# Fitting a minibinder to an ArsR-type protein

The starting design is a 90-residue minibinder that lays three strands across the helices of its target, an HTH arsR-type domain-containing protein from Actinomycetes.

Target sequence: MSPSRTYEHPHTDDITIHRVLFALSEPLRLNMVRILADRGEVDSIDLGPDLPRSTLTHHTSLLRESGVVFVHAEGRKCMIRLRTADLESRFPGLIDTVLSGYDEVGR

Starting design: EEERNLPFAEYQGTPVNVDGFNVRGLVFRDKNGKLFFFMLLFMKDPDGEPLLFVVDLDPEEVAKIKNFEDLKKLAKEAAKEVKEIIKENQ

Here is the predicted structure of the unmutated complex.
């Protein structure tokens, strides 16, 4: 028997487009997704080093609960990465659109 | 219904710039096979912060899209709706 401490994540088939879009609509969370897309898996503190811890946890929990990110403990660190393959399987092109749409505003 | 020709789907993710928004049409299928249609509208607020607005589209609206000009008109209508919402909240 191998007990573990893990964060709870929605099963890929239970991810809904409406919850994902809600999670991506807040500017702070959108920027966190952009950082993850650029850097890959990071320590959660690196997504908002100037944020109060409770604010950071609130936003990363919303991303996790929506199915946008995976979160796991690695020693004292809380590691976060995009669920890129899962999101692409359910919503082909969504993440790419969200990332490029912001960059093309005003062009 | 599932055999309908949907030119909207051929434009998936194609950018349309209108009224200060970058607008993208998207279609996704839920786990039961039902299609959902969206316009995603990207803008920056006066401080430069990214904003995303989502407009759910009726299948009847989507069915009227035959070419790119129709897509641009639909994007313009979505932008007007969002601008009215923004104005009402000022």

The binder's F28, F36, F38, L40 and V54 cover a patch around target I17, H18 and L21. Its F42 rests on the target helix bearing V98, G101 and Y102, where N22 and R24 add polar contacts.

All structures here are computer models, and all outcomes are predicted from them, not measured. Each candidate changes the incumbent, meaning the best design so far, and residues belong to the binder unless marked as the target's.

## 1. R24→V and L40→V

Which is predicted to bind more strongly, the starting design or a candidate with R24→V and L40→V?

Result: The starting design, by far. Its R24 hydrogen-bonds to target S100 and forms a salt bridge with target E104, while L40 leans on target L21. The candidate cannot be placed reliably on the target. Valine is short and nonpolar, so either change could be responsible.

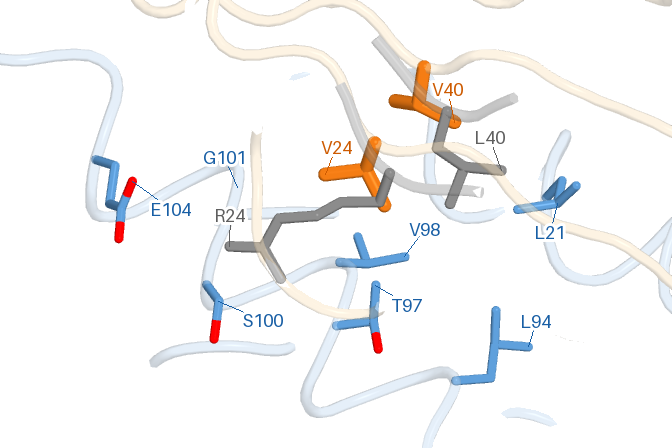
R24→V and L40→V near target L21, S100 and E104, with old side chains gray, new ones orange and target residues blue. Throughout, dashed lines are the polar contacts of just the one model drawn; the discussion ignores those that don't recur across predictions.

## 2. L40→K and L52→V

Is a candidate with L40→K and L52→V expected to keep, gain or lose binding?

Result: It is expected to lose a great deal. L40 ordinarily meets target L21, and L52 meets target L24 and S25, but the candidate yields no trustworthy complex. Burying a charge against leucine is a plausible cost, as is shortening position 52.

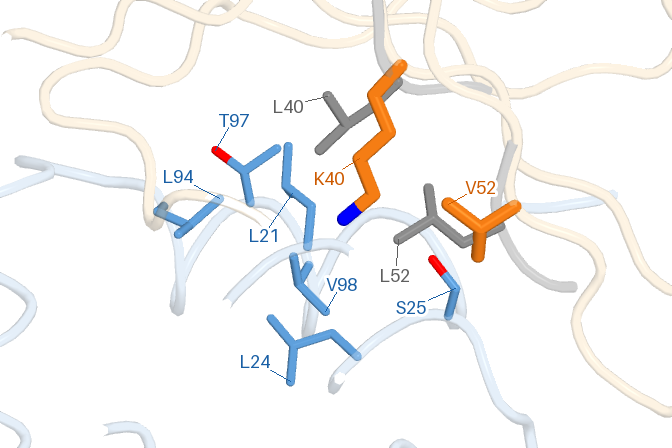
L40→K and L52→V, overlaid on the incumbent's pose near target L21, L24 and S25.

## 3. F42→N

Would you expect F42→N to help the binder engage the target?

Result: No, it is predicted to hinder engagement severely. F42 spreads over target T97, V98, G101 and Y102, and with asparagine the binder's placement becomes uncertain. Glycine leaves room on a helix surface, which a broad ring probably fills much better than a small polar amide.

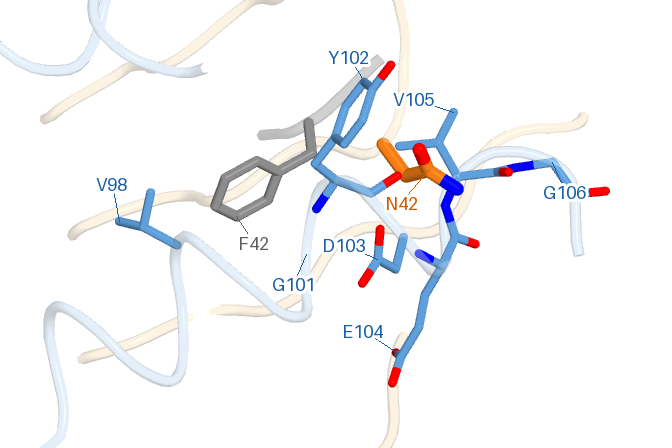
F42→N, overlaid on the incumbent's pose near target V98, G101 and Y102.

## 4. Q12→E

How does Q12→E rank against the incumbent?

Result: The two look equivalent in predicted binding. Q12 sits in a loop that only grazes target P92, and glutamate makes no lasting contact there. F28 also slips off target P92 at no evident cost. The starting design stays.

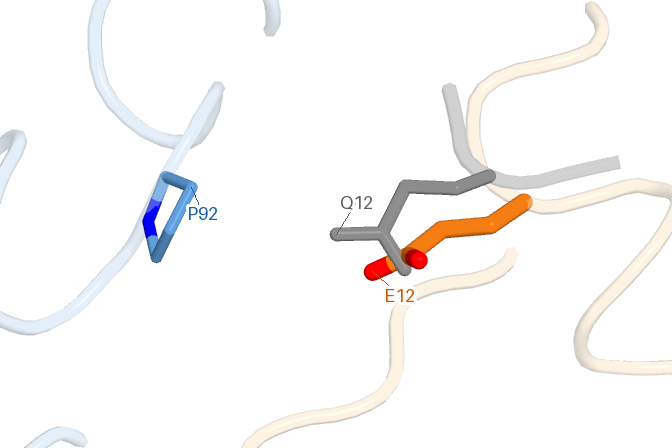
Q12→E beside target P92.

## 5. F38→Q and M43→L

Should F38→Q with M43→L preserve, raise or lower binding?

Result: Predicted binding falls sharply. On strand 3, F38 nestles against target I17, H18 and L21, whereas M43 merely brushes target V105. No dependable arrangement emerges for the candidate. Trading the well-packed ring for a polar group is the likelier cause, though neither change is tested alone.

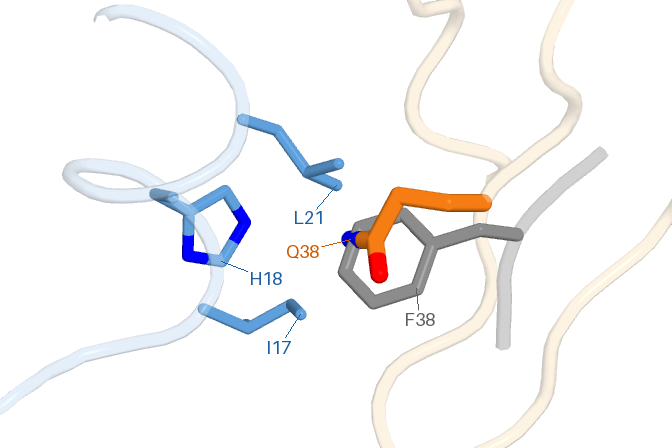
F38→Q with target I17, H18 and L21.

## 6. D56→E

Would D56→E help the binder hold the target?

Result: Yes, the predicted gain is large. On strand 4, D56 scarcely reaches target H18, while E56 hydrogen-bonds to it. Glutamate carries the same charge one carbon farther out, so reach probably explains the gain. Elsewhere, R24 gives up its salt bridge to target E104 and settles against target S100, and P50 picks up target V105. This candidate becomes the incumbent.

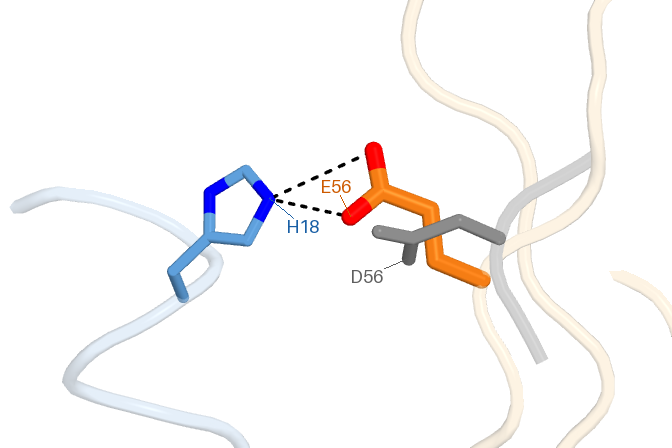
D56→E beside target H18.

## 7. L26→I

Which appears stronger in the model, the incumbent or a candidate with L26→I?

Result: Neither stands out. On strand 2, L26 touches target T97, while isoleucine touches target L21 instead. N22 and R24 recover polar links to target E104, yet there is no net benefit. One packing contact may simply replace another, and L26 stays.

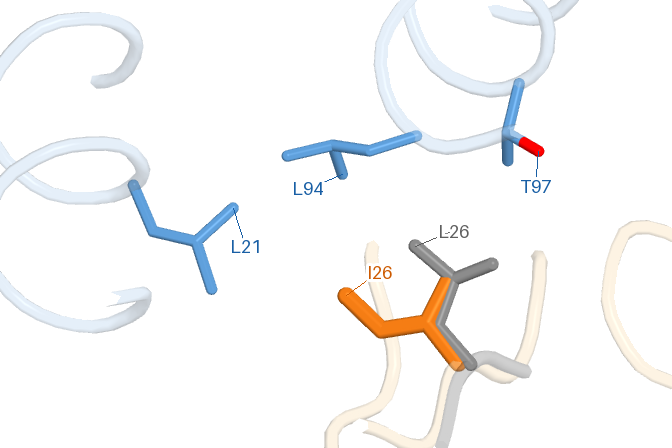
L26→I among target L21, L94 and T97.

## 8. P50→I and L51→H

Is binding likely to hold, rise or fall with P50→I and L51→H?

Result: It is predicted to rise. Position 50 lies against target Y102 and V105 both before and after, and position 51 against target P27, so the contacts do not explain why. Isoleucine generally suits a strand better than proline, which may matter on strand 4, but the credit belongs to the pair. Both changes join E56 in the incumbent.

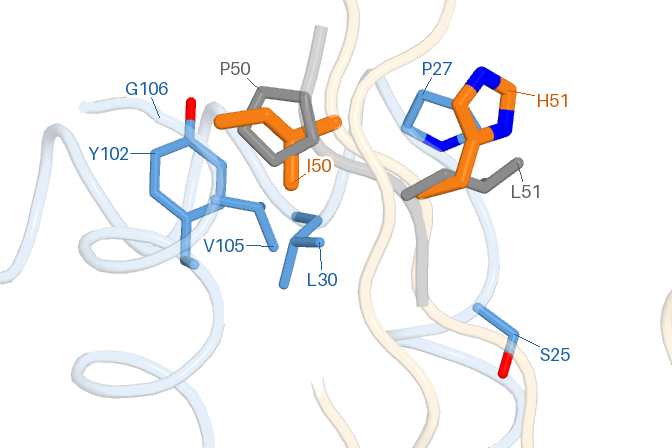
P50→I and L51→H near target P27, Y102 and V105.

## 9. G13→L and V54→W

Do you expect G13→L and V54→W to aid engagement?

Result: No, modelled engagement weakens. Loop position 13 loses its faint touch on target T97, and tryptophan meets target L21 as valine does. R24 and L26 gain some contacts, but K31 loses its salt bridge to target D14 and E56 its packing against target H18. The bulky ring may unsettle this patch, although the loop change could contribute.

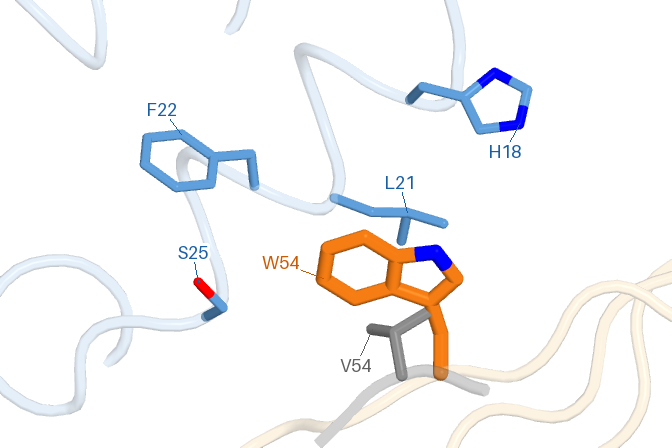
V54→W near target H18, L21, F22 and S25.

## 10. N22→D

Set N22→D against the incumbent: which should bind more strongly?

Result: They are predicted to be about level. Either side chain rests against target E104 from strand 2, and the candidate loses the hydrogen bond from R24 to target S100. Neighbouring acids might be expected to repel, but no clear penalty appears. N22 stays.

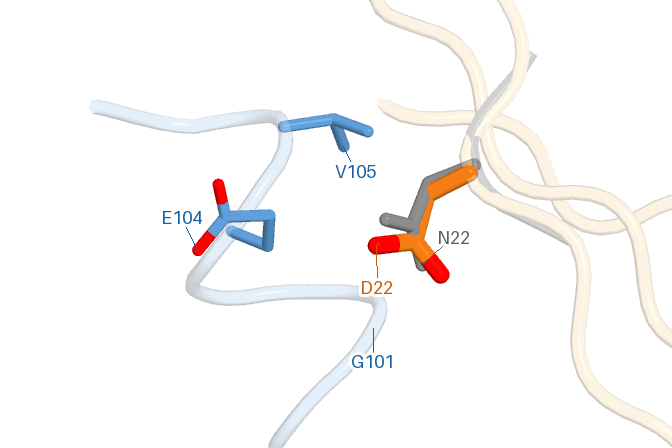
N22→D near target G101, E104 and V105.

## 11. N22→D and K31→E

If K31→E accompanies N22→D, is binding kept, gained or lost?

Result: It is predicted to be kept. D22 again sits against target E104, with like charges close together. Reversing the charge at 31 swaps a salt bridge to target D14 for a glancing contact with target R90. That loop salt bridge seems to add little, perhaps because water competes for the charges. The incumbent stands.

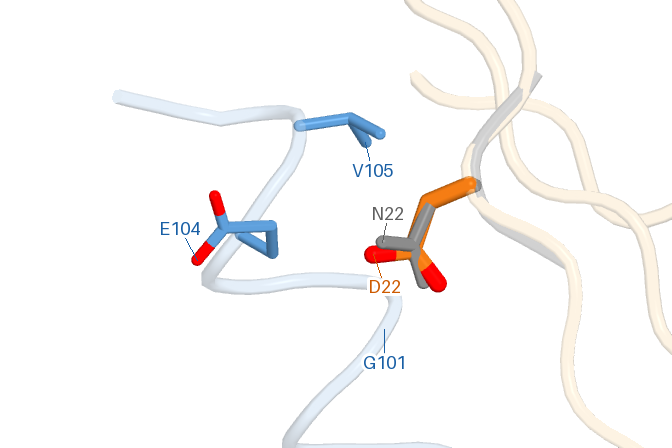
N22→D, one of this candidate's changes, beside target E104 and V105.

## 12. F42→L and L52→Y

Would F42→L and L52→Y improve the binder's grip?

Result: No, predicted binding declines. L42 keeps target G101, Y102 and V105 but lets go of target V98. Y52 extends beyond target L24 to target L21, S25, L30 and V98, while L40 loses target L21. Tyrosine's wider reach may displace a neighbour, or fail to make up for the missing ring at 42. Touching more of the target need not mean fitting it better.

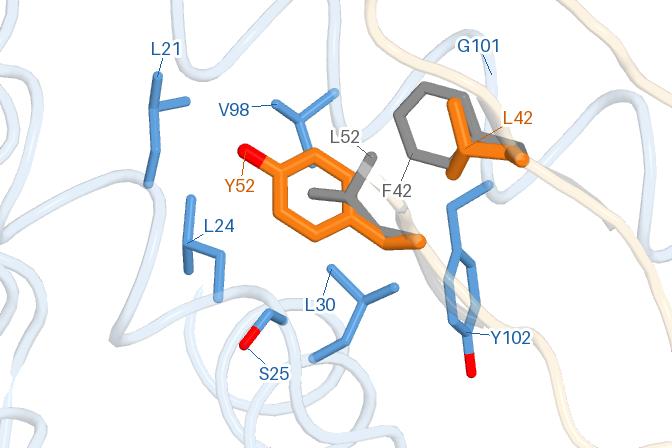
F42→L and L52→Y among target L21, L24, V98 and Y102.

## 13. M43→V and E49→M

Where does a candidate with M43→V and E49→M rank beside the incumbent?

Result: About equal in computed binding. Position 43 still only skims target V105, and methionine at 49 leans on target P27 as glutamate does. That contact apparently needs no charge. Neither change is kept.

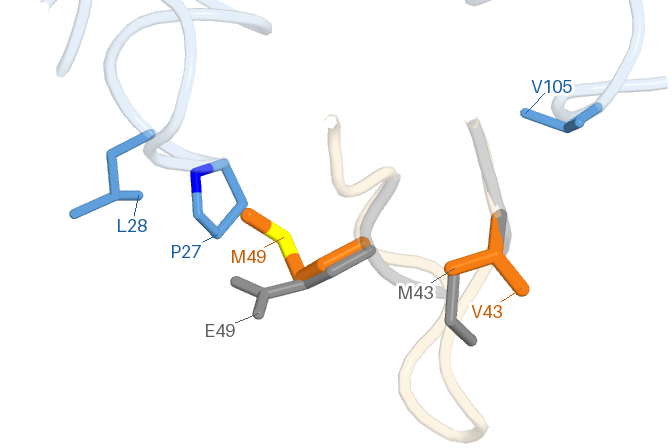
M43→V and E49→M near target P27, L28 and V105.

## 14. I50→V and H51→L

Should I50→V and H51→L maintain, strengthen or weaken binding?

Result: They are expected to maintain it. Valine preserves the contacts with target Y102 and V105, and leucine the one with target P27. Since leucine is the original residue at 51, this hints that replacing proline matters more than adding histidine in candidate 8. The incumbent retains I50 and H51.

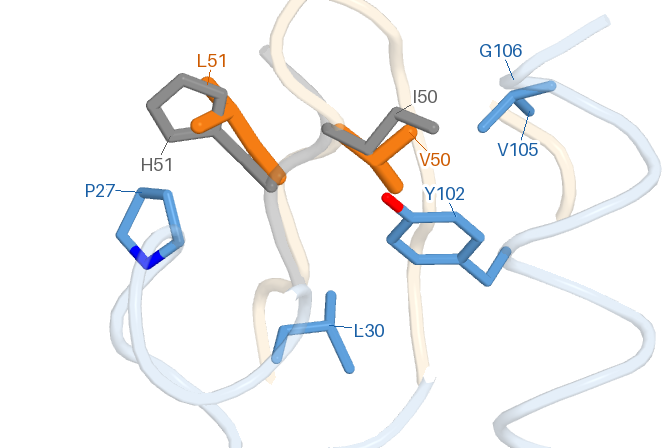
I50→V and H51→L near target P27, Y102 and V105.

## 15. R24→Q and I50→F

Would you expect R24→Q and I50→F to favor engagement?

Result: No, the predicted loss is large. Q24 still meets target T97 but lacks arginine's packing and hydrogen bond with target S100. F50 adds target G106 to the existing contacts, while F42 loses target Y102 and N22 loses target E104. The new ring may crowd F42, and glutamine may be too short, but the effects cannot be separated.

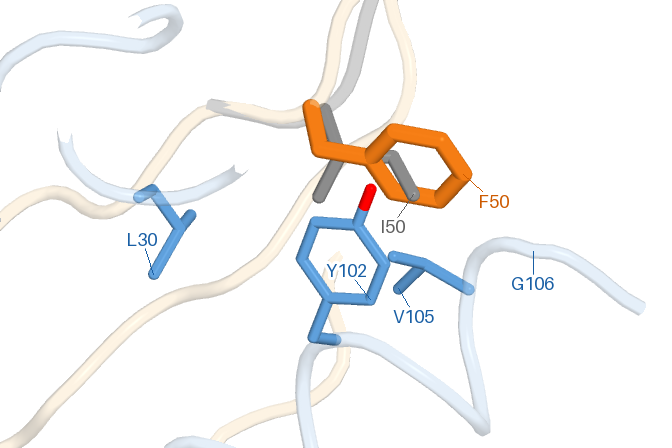
I50→F near target L30, Y102, V105 and G106.

## 16. E3→S

Which should hold the target more tightly, the incumbent or a candidate with E3→S?

Result: Neither, according to the prediction. This loop position makes no sustained contact with the target as glutamate or as serine, which probably explains the indifference. E3 stays.

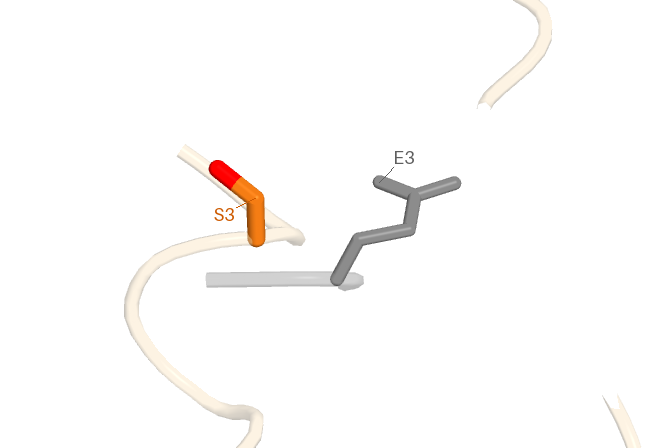
E3→S, with the incumbent overlaid on the candidate's pose and no target residue near enough to draw.

## 17. F38→L and L40→V

Is a candidate with F38→L and L40→V likely to keep, gain or lose binding?

Result: It is predicted to lose binding. Where F38 presses on target I17, H18 and L21, leucine only brushes target I17 and L21. V40 falls short of target L21, and E56 loses its hydrogen bond to target H18. Both replacements are hydrophobic but smaller, suggesting that this patch needs volume as well as nonpolar character.

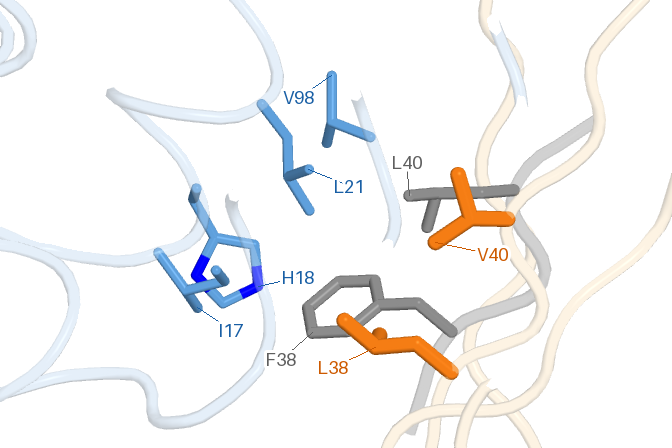
F38→L and L40→V near target I17, H18, L21 and V98.

## The resulting design and what the target favors

The best design is candidate 8, which carries D56→E, P50→I and L51→H. Its interface is modelled with confidence, and its predicted binding is far better than that of the starting design.

Final sequence: EEERNLPFAEYQGTPVNVDGFNVRGLVFRDKNGKLFFFMLLFMKDPDGEIHLFVVELDPEEVAKIKNFEDLKKLAKEAAKEVKEIIKENQ

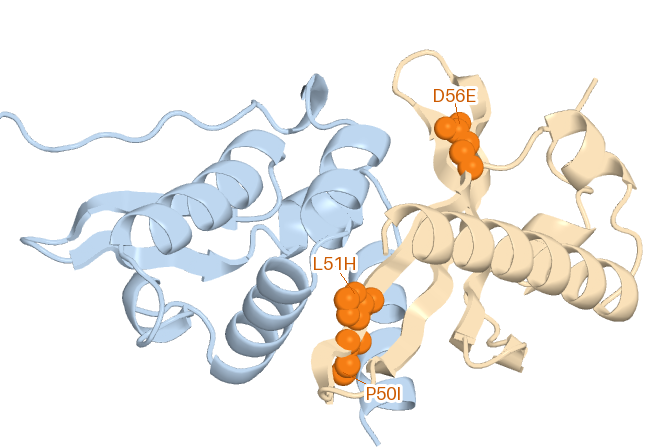
The whole final complex, with the target pale blue, the binder pale orange and the side chains that differ from the start as orange spheres.

The predictions favor a hydrophobic sheet face, with F38 and L40 over the patch around target L21 and F42 over target V98, G101 and Y102. A small polar residue at 42 is very costly on its own, while the case for 38 and 40 rests on paired changes.

Around that core, they favor glutamate at 56, long enough to reach target H18, and a compact branched residue at 50, either isoleucine with H51 or valine with L51. Arginine at 24 looks worth keeping, since both candidates that replace it fare far worse, though each carries another change. Positions 3, 12, 22, 26, 31, 43 and 49 tolerate the replacements tried.

The predictions argue against shrinking the core side chains or making them polar. They also suggest caution with added bulk, because every candidate with a large aromatic ring at 50, 52 or 54 falls behind, always alongside a second change.